Designing a minibinder against a DUF6884 protein

The target is a DUF6884 domain-containing protein from Bacillales, or possibly one domain of it.

Target sequence: MLDLSIIPCGRKKIWDTHPEWGAVSAKNAYIGTLHRRTRQYAELFTDQWVILSAKHGFLFAEDMVDGPYDVTFGQKSDEIIPFDQLISQIKDKQLDQFERLVILTGKKYKPVINTAFADDMPRVYPLLQFGGIGYILQSLKQSVETNTPIH

Starting binder sequence: QAFSDDMSDDALLLLAADFTGDYVALREAGDADEYSARVRELAEQLVPMMMSPKNQSPDDVDIDELRSTMREASAALN

Structure prediction before any mutation:
């Protein structure tokens, strides 16, 4: 099955430790534990991964991020990407050509995903079965270590 | 891995996840008295931080409170 995974950014970014750095690729911009653990999972068990950023939308690993930002979905901010741009990105990046979405973000991302992708696009939320960040991190670690997907 | 005051936030999150997960497993089995009363008290403070569905991201966790509670739990585990 041709799986596209959607992974979170997290608040910790490379400019927290290298504030003098300019633009970096998305794969180098996000440095938090949940981002890293979901990315490891995605690389091992899915065919392609994208980061979902509240400011930049969907980012492939090599897409450039020009600097720090501090917005998340659910805030009232003009910096949050409009939904029509998210929809355009899905088409332009051919994210709608995958057979299933493996969504490794939390439940507050559900409204964004449901608005951006067609209602009939198959999707799974494998991390929502767990009761908190501790269970999520343990499950991702165990899945990668045992080479056993949880989706 | 053991607690240290200079461990990174990421290492702290992972240690707390392991400790809290082990505690919850013992509690569900009826075996929480393998820990002292003080350790159980501290573990119960960690449960809402680490194992609540409200806290599905590291960004939802108060890292300073987590570090302080884990420091006390590590000391009590001696």

The binding verdicts here are computed from the interfaces of predicted structures, so neither structures nor outcomes are measured.

1. What happens when we change the binder's aspartate 10 to leucine, in its first helix? Prediction: the variant is expected to be a much weaker binder than the starting design, which remains the parent sequence. Asp10 forms a salt bridge with the target's Lys12, and both hydrogen bonds to and rests against target Thr33. With leucine, the binder cannot be placed reliably on the target, so there are no new contacts to inspect. Leucine has neither a charge nor a hydrogen-bonding side chain, which probably makes it a poor match for this polar site.

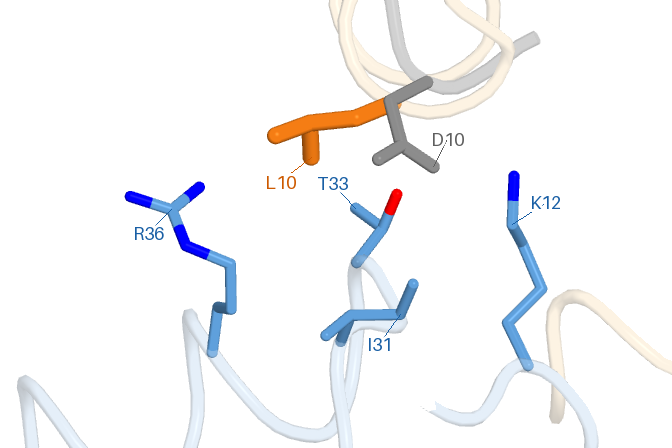
Aspartate 10 to leucine near target Lys12, Thr33 and Arg36, with the old side chain in gray, the new one in orange and target residues in blue. These views use one predicted model apiece and draw its polar contacts as dashes; a bond that most other predictions lack is treated as absent in the text.

2. What about aspartate 10 to glutamate, at the same position? Prediction: this swap comes out ahead and gives us a new parent sequence. Glu10 still lies against the target's Thr33, but trades the hydrogen bond there and the Lys12 salt bridge for salt bridges with target Arg36 and Arg37. The binder's Leu13 also replaces its Leu14 in touching that threonine. Glutamate keeps the negative charge and is one carbon longer, which plausibly lets it reach the arginines.

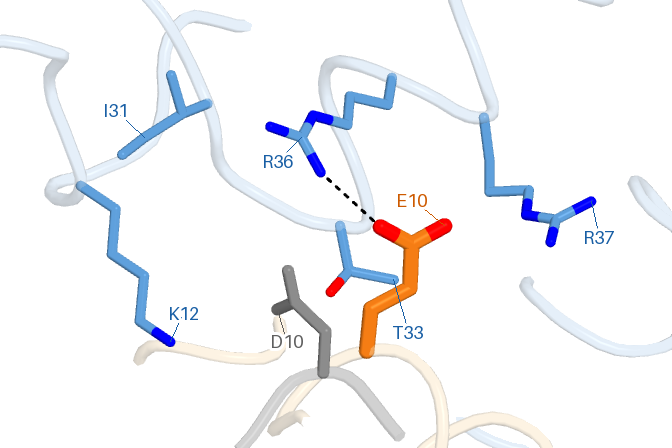
Aspartate 10 to glutamate, with target Lys12, Thr33, Arg36 and Arg37.

3. Further along the first helix, how does aspartate 18 to isoleucine fare? Prediction: it comes out behind the parent sequence, so Asp18 stays. The aspartate pairs with the positive charge of the target's Lys141, whereas isoleucine only grazes that lysine and target Gln138. Binder Leu13 also loses touch with target Thr33. The likely cost is a salt bridge given up for almost no hydrophobic packing.

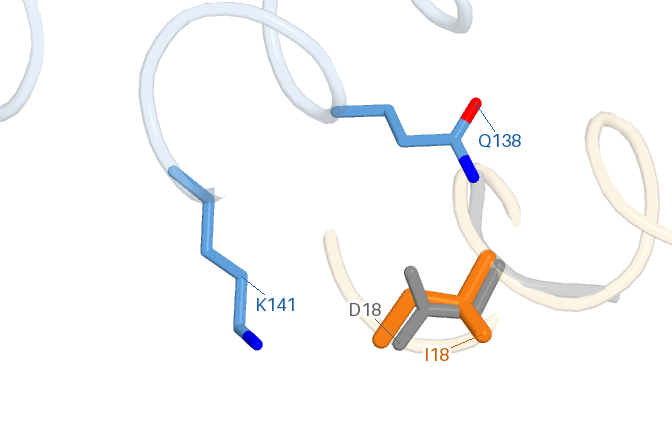
Aspartate 18 to isoleucine, beside target Gln138 and Lys141.

4. In the loop after the binder's second helix, what follows from changing glutamine 56 to aspartate? Prediction: the design is expected to be a much stronger binder, and it becomes the parent sequence. Gln56 hydrogen bonds to the backbone of the target's Lys107 and leans on target Ile136. Asp56 keeps the bond and drops the packing, while the backbone of binder Pro53 gains a hydrogen bond to the same lysine. A shorter, charged acceptor may seat the loop more favorably, although these modest contact changes only partly explain so large a gain.

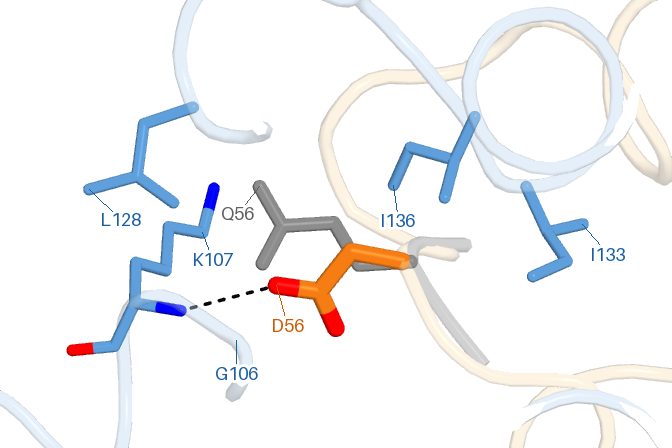
Glutamine 56 to aspartate, with target Gly106, Lys107, Ile133 and Ile136.

5. Back in the first helix, what does glutamate 10 to tyrosine do? Prediction: we expect a weaker binder, and the parent sequence keeps Glu10. Tyrosine lies against the target's Thr33 and Arg36, but the salt bridges to Arg36 and Arg37 are gone. Binder Ala17 gains contact with target Leu137 and loses its backbone hydrogen bond to target Gln138. Packing from a neutral ring apparently cannot replace charge pairing here.

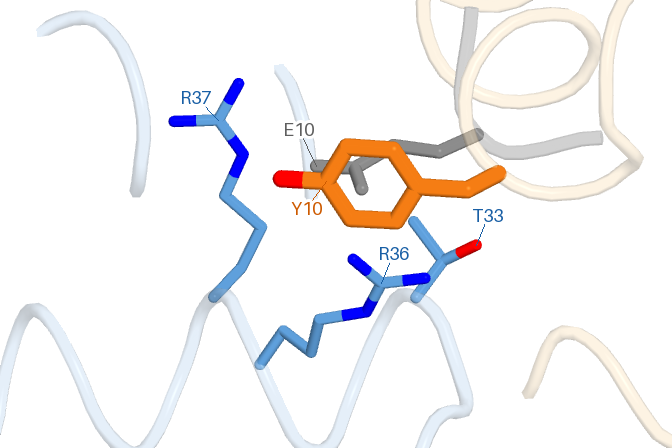
Glutamate 10 to tyrosine, with target Thr33, Arg36 and Arg37.

6. Turning to the second helix, what should we expect from methionine 50 to tryptophan? Prediction: the swap falls far behind and is dropped. Met50 nestles against the target's Ile133 and Gly134, and its backbone hydrogen bonds to theirs. The tryptophan variant yields no trustworthy bound arrangement. Since backbone bonds need the chains close together, a bulky, rigid ring may not fit where flexible methionine does.

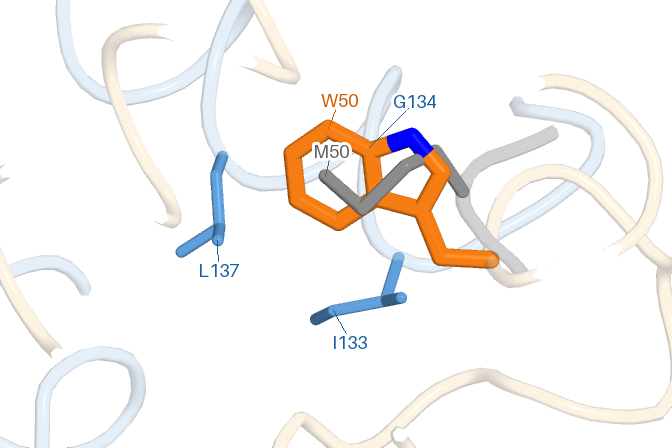
Methionine 50 to tryptophan, near target Ile133, Gly134 and Leu137.

7. How does the binder respond to aspartate 33 to serine, in a loop? Prediction: it is expected to be a stronger binder, and Ser33 joins Glu10 and Asp56 in the parent sequence. Neither the old nor the new side chain makes lasting contact with the target. Elsewhere, binder Asp18 gains a hydrogen bond to target Gln138. The effect is presumably indirect, perhaps through loop shape or overall charge, but the contacts do not show how it arises.

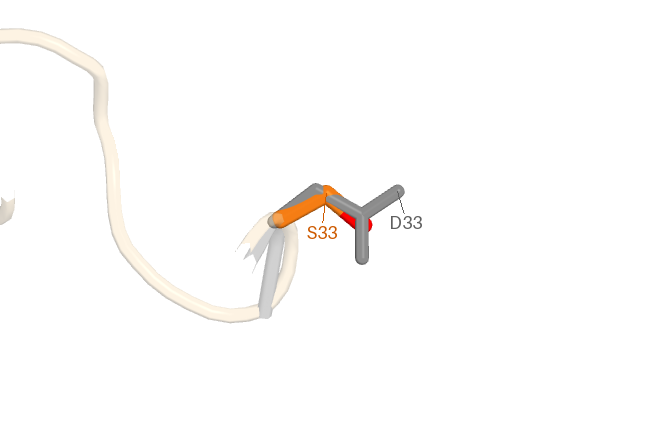
Aspartate 33 to serine, with no target residue near enough to be drawn.

8. What if we change aspartate 59 to leucine, in the loop after the second helix? Prediction: a much weaker binder is expected, and the parent sequence stands. Asp59 sits against the target's Gly10 and Arg11 and hydrogen bonds to that arginine's backbone. With leucine, the binder's position on the target becomes uncertain. A hydrocarbon side chain cannot accept the bond, so the loop may lose an anchor.

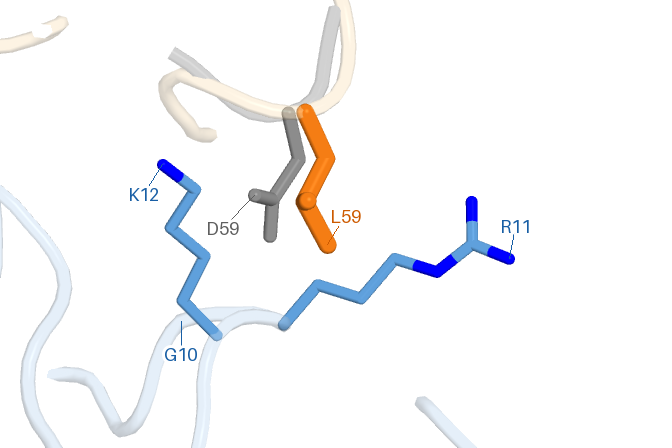
Aspartate 59 to leucine, beside target Gly10, Arg11 and Lys12.

9. Where does aspartate 9 to tyrosine, in the first helix, leave us? Prediction: far behind the parent sequence, so Asp9 is retained. The aspartate forms a salt bridge with the target's Lys12, while tyrosine merely rests against it. Binder Asp59 gains a backbone hydrogen bond to target Arg11, but binder Asp18 loses its bond to target Gln138. The lysine seems better served by an opposite charge than by an aromatic surface.

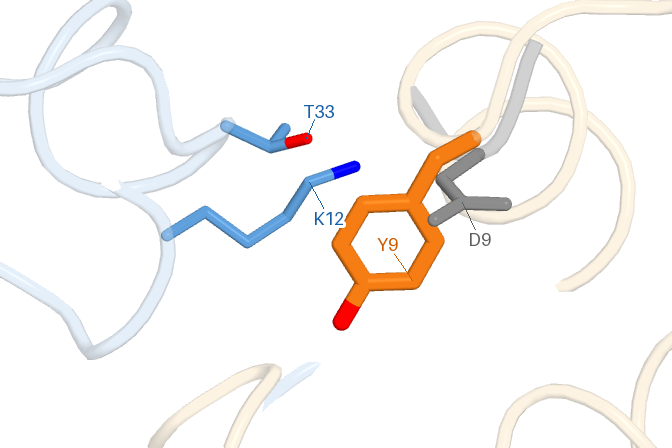
Aspartate 9 to tyrosine, with target Lys12 and Thr33.

10. What is the effect of the loop swap aspartate 56 to isoleucine? Prediction: this variant is expected to be a much weaker binder and is set aside. The hydrogen bond to the backbone of target Lys107 disappears, and isoleucine only brushes target Leu34, Ile133 and Ile136. The binder's Ala17 and Asp18 also lose their bonds to target Gln138. Both glutamine and aspartate can bond to that lysine's backbone, which suggests that this position needs a polar group despite its hydrophobic neighbors.

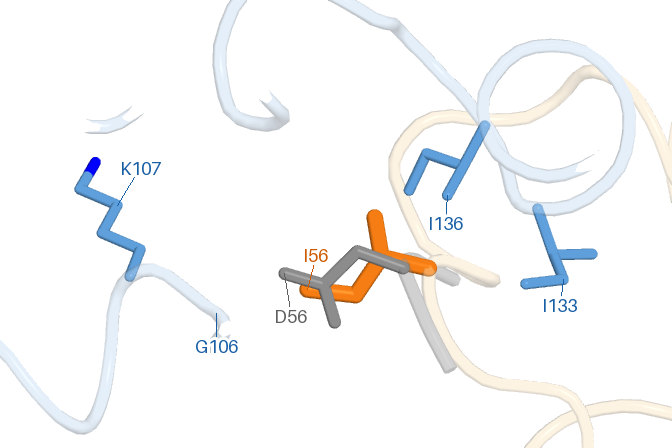
Aspartate 56 to isoleucine, with target Lys107, Ile133 and Ile136.

11. With Ser33 now in the binder, how does glutamate 10 to tyrosine turn out? Prediction: it comes out behind, as in round 5, and Glu10 stays. This time tyrosine touches the target's Thr33, Arg36 and Arg37 and hydrogen bonds to Arg37, while binder Leu14 gains contact with target Arg37 and Leu137. However, the glutamate's salt bridges vanish, as do the bonds from binder Ala17 and Asp18 to target Gln138. Even with a hydrogen bond, a neutral side chain appears to suit the arginines less well than an acid.

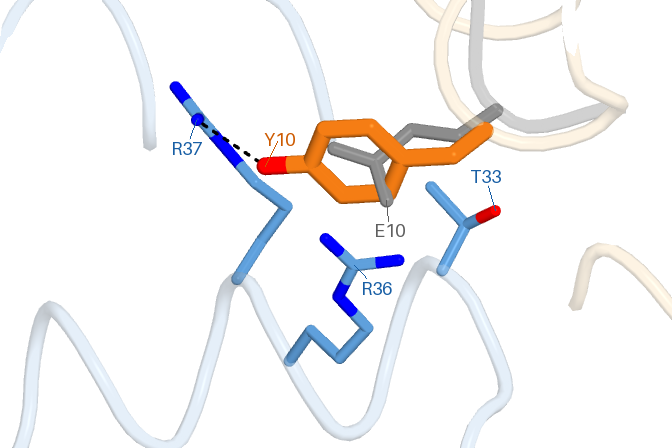
Glutamate 10 to tyrosine, shown among target Thr33, Arg36 and Arg37.

12. Also in the first helix, what comes of alanine 17 to threonine? Prediction: the design lands far behind the parent sequence and is not kept. Ala17 fits against the target's Gly134, and its backbone hydrogen bonds to target Gln138. Threonine bonds to the Gly134 backbone and contacts target Gly134, Tyr135 and Gln138. Packing shifts elsewhere too, with binder Leu13 leaving target Thr33 for Leu137. Meanwhile, binder Glu10 loses its salt bridge to target Arg36, and binder Asp18 loses its bridge to target Lys141. The larger, branched side chain may nudge the helix away from its charged partners.

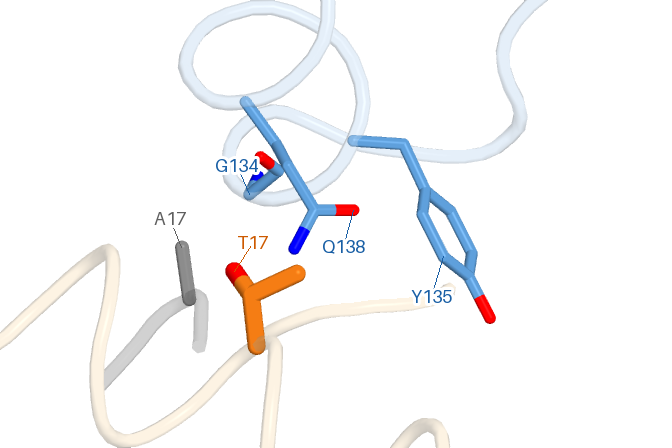
Alanine 17 to threonine, beside target Gly134, Tyr135 and Gln138.

13. In the second helix, how does methionine 50 to glutamate compare? Prediction: it is expected to give a much weaker binder, so Met50 remains. Glutamate hydrogen bonds to the backbone of target Gly134, but methionine's packing and backbone-to-backbone bonds with target Ile133 and Gly134 are lost. Binder Asp56 picks up contact with target Gly106, while binder Leu13 parts from target Thr33. Taken with round 6, this suggests a site for a side chain that is both nonpolar and slender.

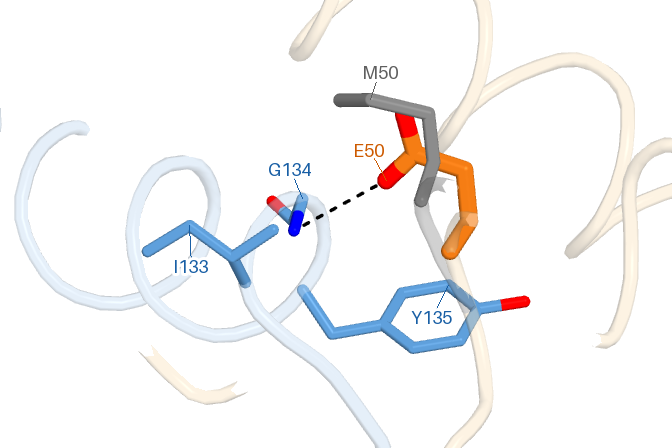
Methionine 50 to glutamate, with target Ile133, Gly134 and Tyr135.

14. And alanine 17 to leucine, in the first helix? Prediction: this swap comes out far behind, leaving the parent sequence unchanged. Leucine extends alanine's packing from the target's Gly134 to its Tyr135 and Gln138, and binder Leu13 and Leu14 now reach target Leu137. Yet binder Glu10 loses its salt bridge to target Arg36, binder Leu13 leaves target Thr33, and binder Asp18 no longer bonds to target Gln138. As with threonine, extra bulk seems to buy local contact at the expense of the rest of the helix.

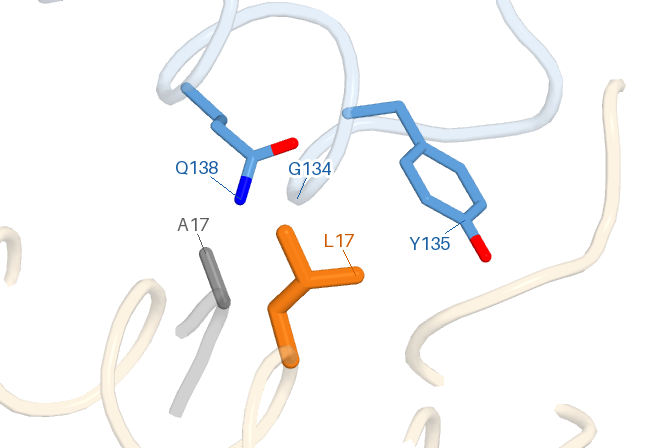
Alanine 17 to leucine, near target Gly134, Tyr135 and Gln138.

15. What does the loop swap aspartate 59 to tryptophan bring? Prediction: we expect a much weaker binder, and Asp59 is kept. Tryptophan still touches the target's Gly10 and Arg11 and also reaches its Asp70, Val71 and Thr72, but the hydrogen bond to the Arg11 backbone is missing. Binder Glu10 gives up its salt bridges to target Arg36 and Arg37, gaining contact with target Gly32 and a backbone bond to target Thr33. Making room for the ring may shift the whole binder, and, like leucine in round 8, it cannot replace aspartate as an acceptor.

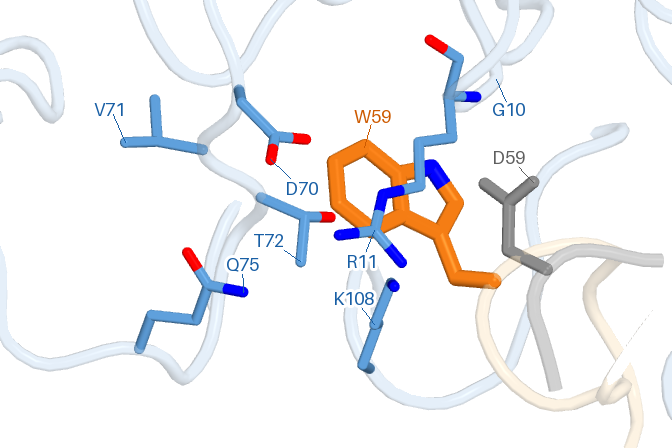
Aspartate 59 to tryptophan, with target Gly10, Arg11, Asp70, Val71 and Thr72.

16. How about alanine 17 to glutamate, in the first helix? Prediction: it finishes far behind the parent sequence, and Ala17 stays. Glu17 keeps alanine's contacts and adds a salt bridge to target Arg37, packing against target Leu137 and Gln138, and a bond to the Gln138 backbone. But binder Glu10 loses its own bridge to that arginine, binder Leu13 leaves target Thr33, and binder Asp18 loses its bond to target Gln138. The glutamates may compete for one partner, though size is the simpler explanation, since polar, hydrophobic and charged replacements all fall behind.

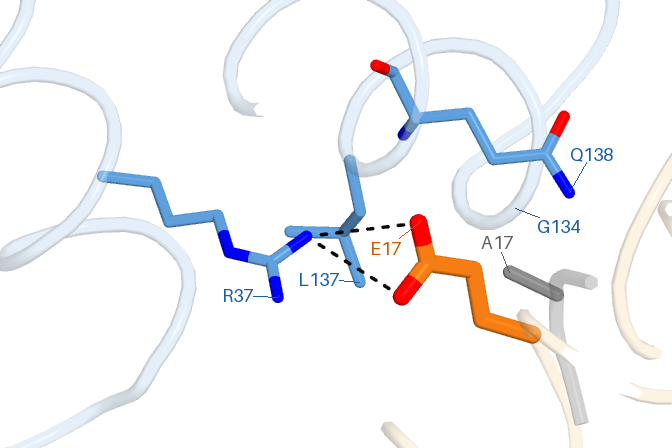
Alanine 17 to glutamate, with target Arg37, Gly134, Leu137 and Gln138.

17. In the loop after the second helix, what happens with proline 58 to tyrosine? Prediction: the variant is expected to be a much weaker binder and is not carried forward. Pro58 tucks against the target's hydrophobic Leu34 and Ile133, whereas no dependable model of the complex emerges with tyrosine. Proline is compact and restrains the backbone, so the swap may crowd the site, loosen the loop, or both.

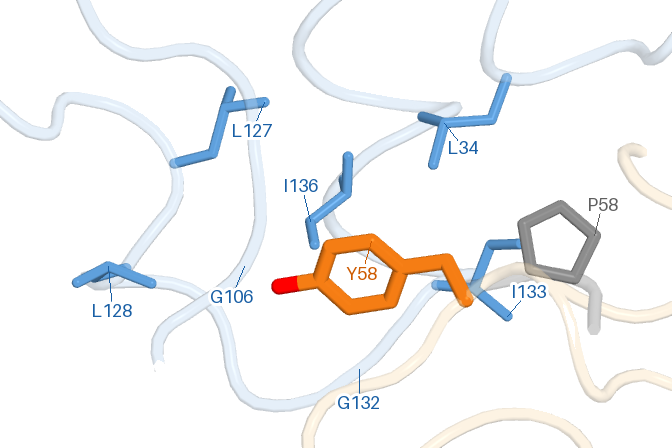
Proline 58 to tyrosine, near target Leu34, Gly132, Ile133 and Ile136.

The best design overall is the parent sequence from round 7, which comes out far ahead of the starting design in the prediction and has a confidently modelled interface. It combines aspartate 10 to glutamate, glutamine 56 to aspartate and aspartate 33 to serine.

Final binder sequence: QAFSDDMSDEALLLLAADFTGDYVALREAGDASEYSARVRELAEQLVPMMMSPKNDSPDDVDIDELRSTMREASAALN

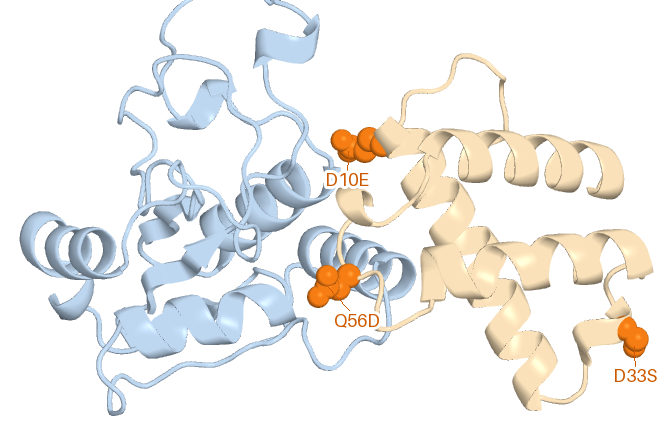
The whole final complex, with the target in pale blue, the binder in pale orange and the side chains that differ from the start as orange spheres.

So what does this target want from a binder? Along the first helix, the predictions favor acids facing the target's basic residues: Asp9 for target Lys12, Glu10 for target Arg36 and Arg37, and Asp18 for target Lys141. Between them, binder Leu13 rests on target Thr33, and position 17 does best as a small alanine against target Gly134.

In the second helix and the loop beyond it, the predictions favor a close backbone fit. The binder's Met50, Ser52 and Asn55 make backbone-to-backbone bonds with the target stretch from Gly131 to Gly134, and binder Met51 and Pro53 add packing, although of these only Met50 is tested by swaps. The preferred side chains are a flexible, nonpolar methionine at 50, a compact proline at 58, and aspartates at 56 and 59 that bond to the target's backbone. Away from the interface, serine is favored over aspartate at binder position 33, for reasons that remain unclear.

The predictions argue against replacing the interface acids with hydrophobic or aromatic residues, enlarging binder positions 17 or 58, and putting a large ring or an acid at 50. Added contact does not by itself improve predicted binding, especially when existing salt bridges and hydrogen bonds are lost along the way.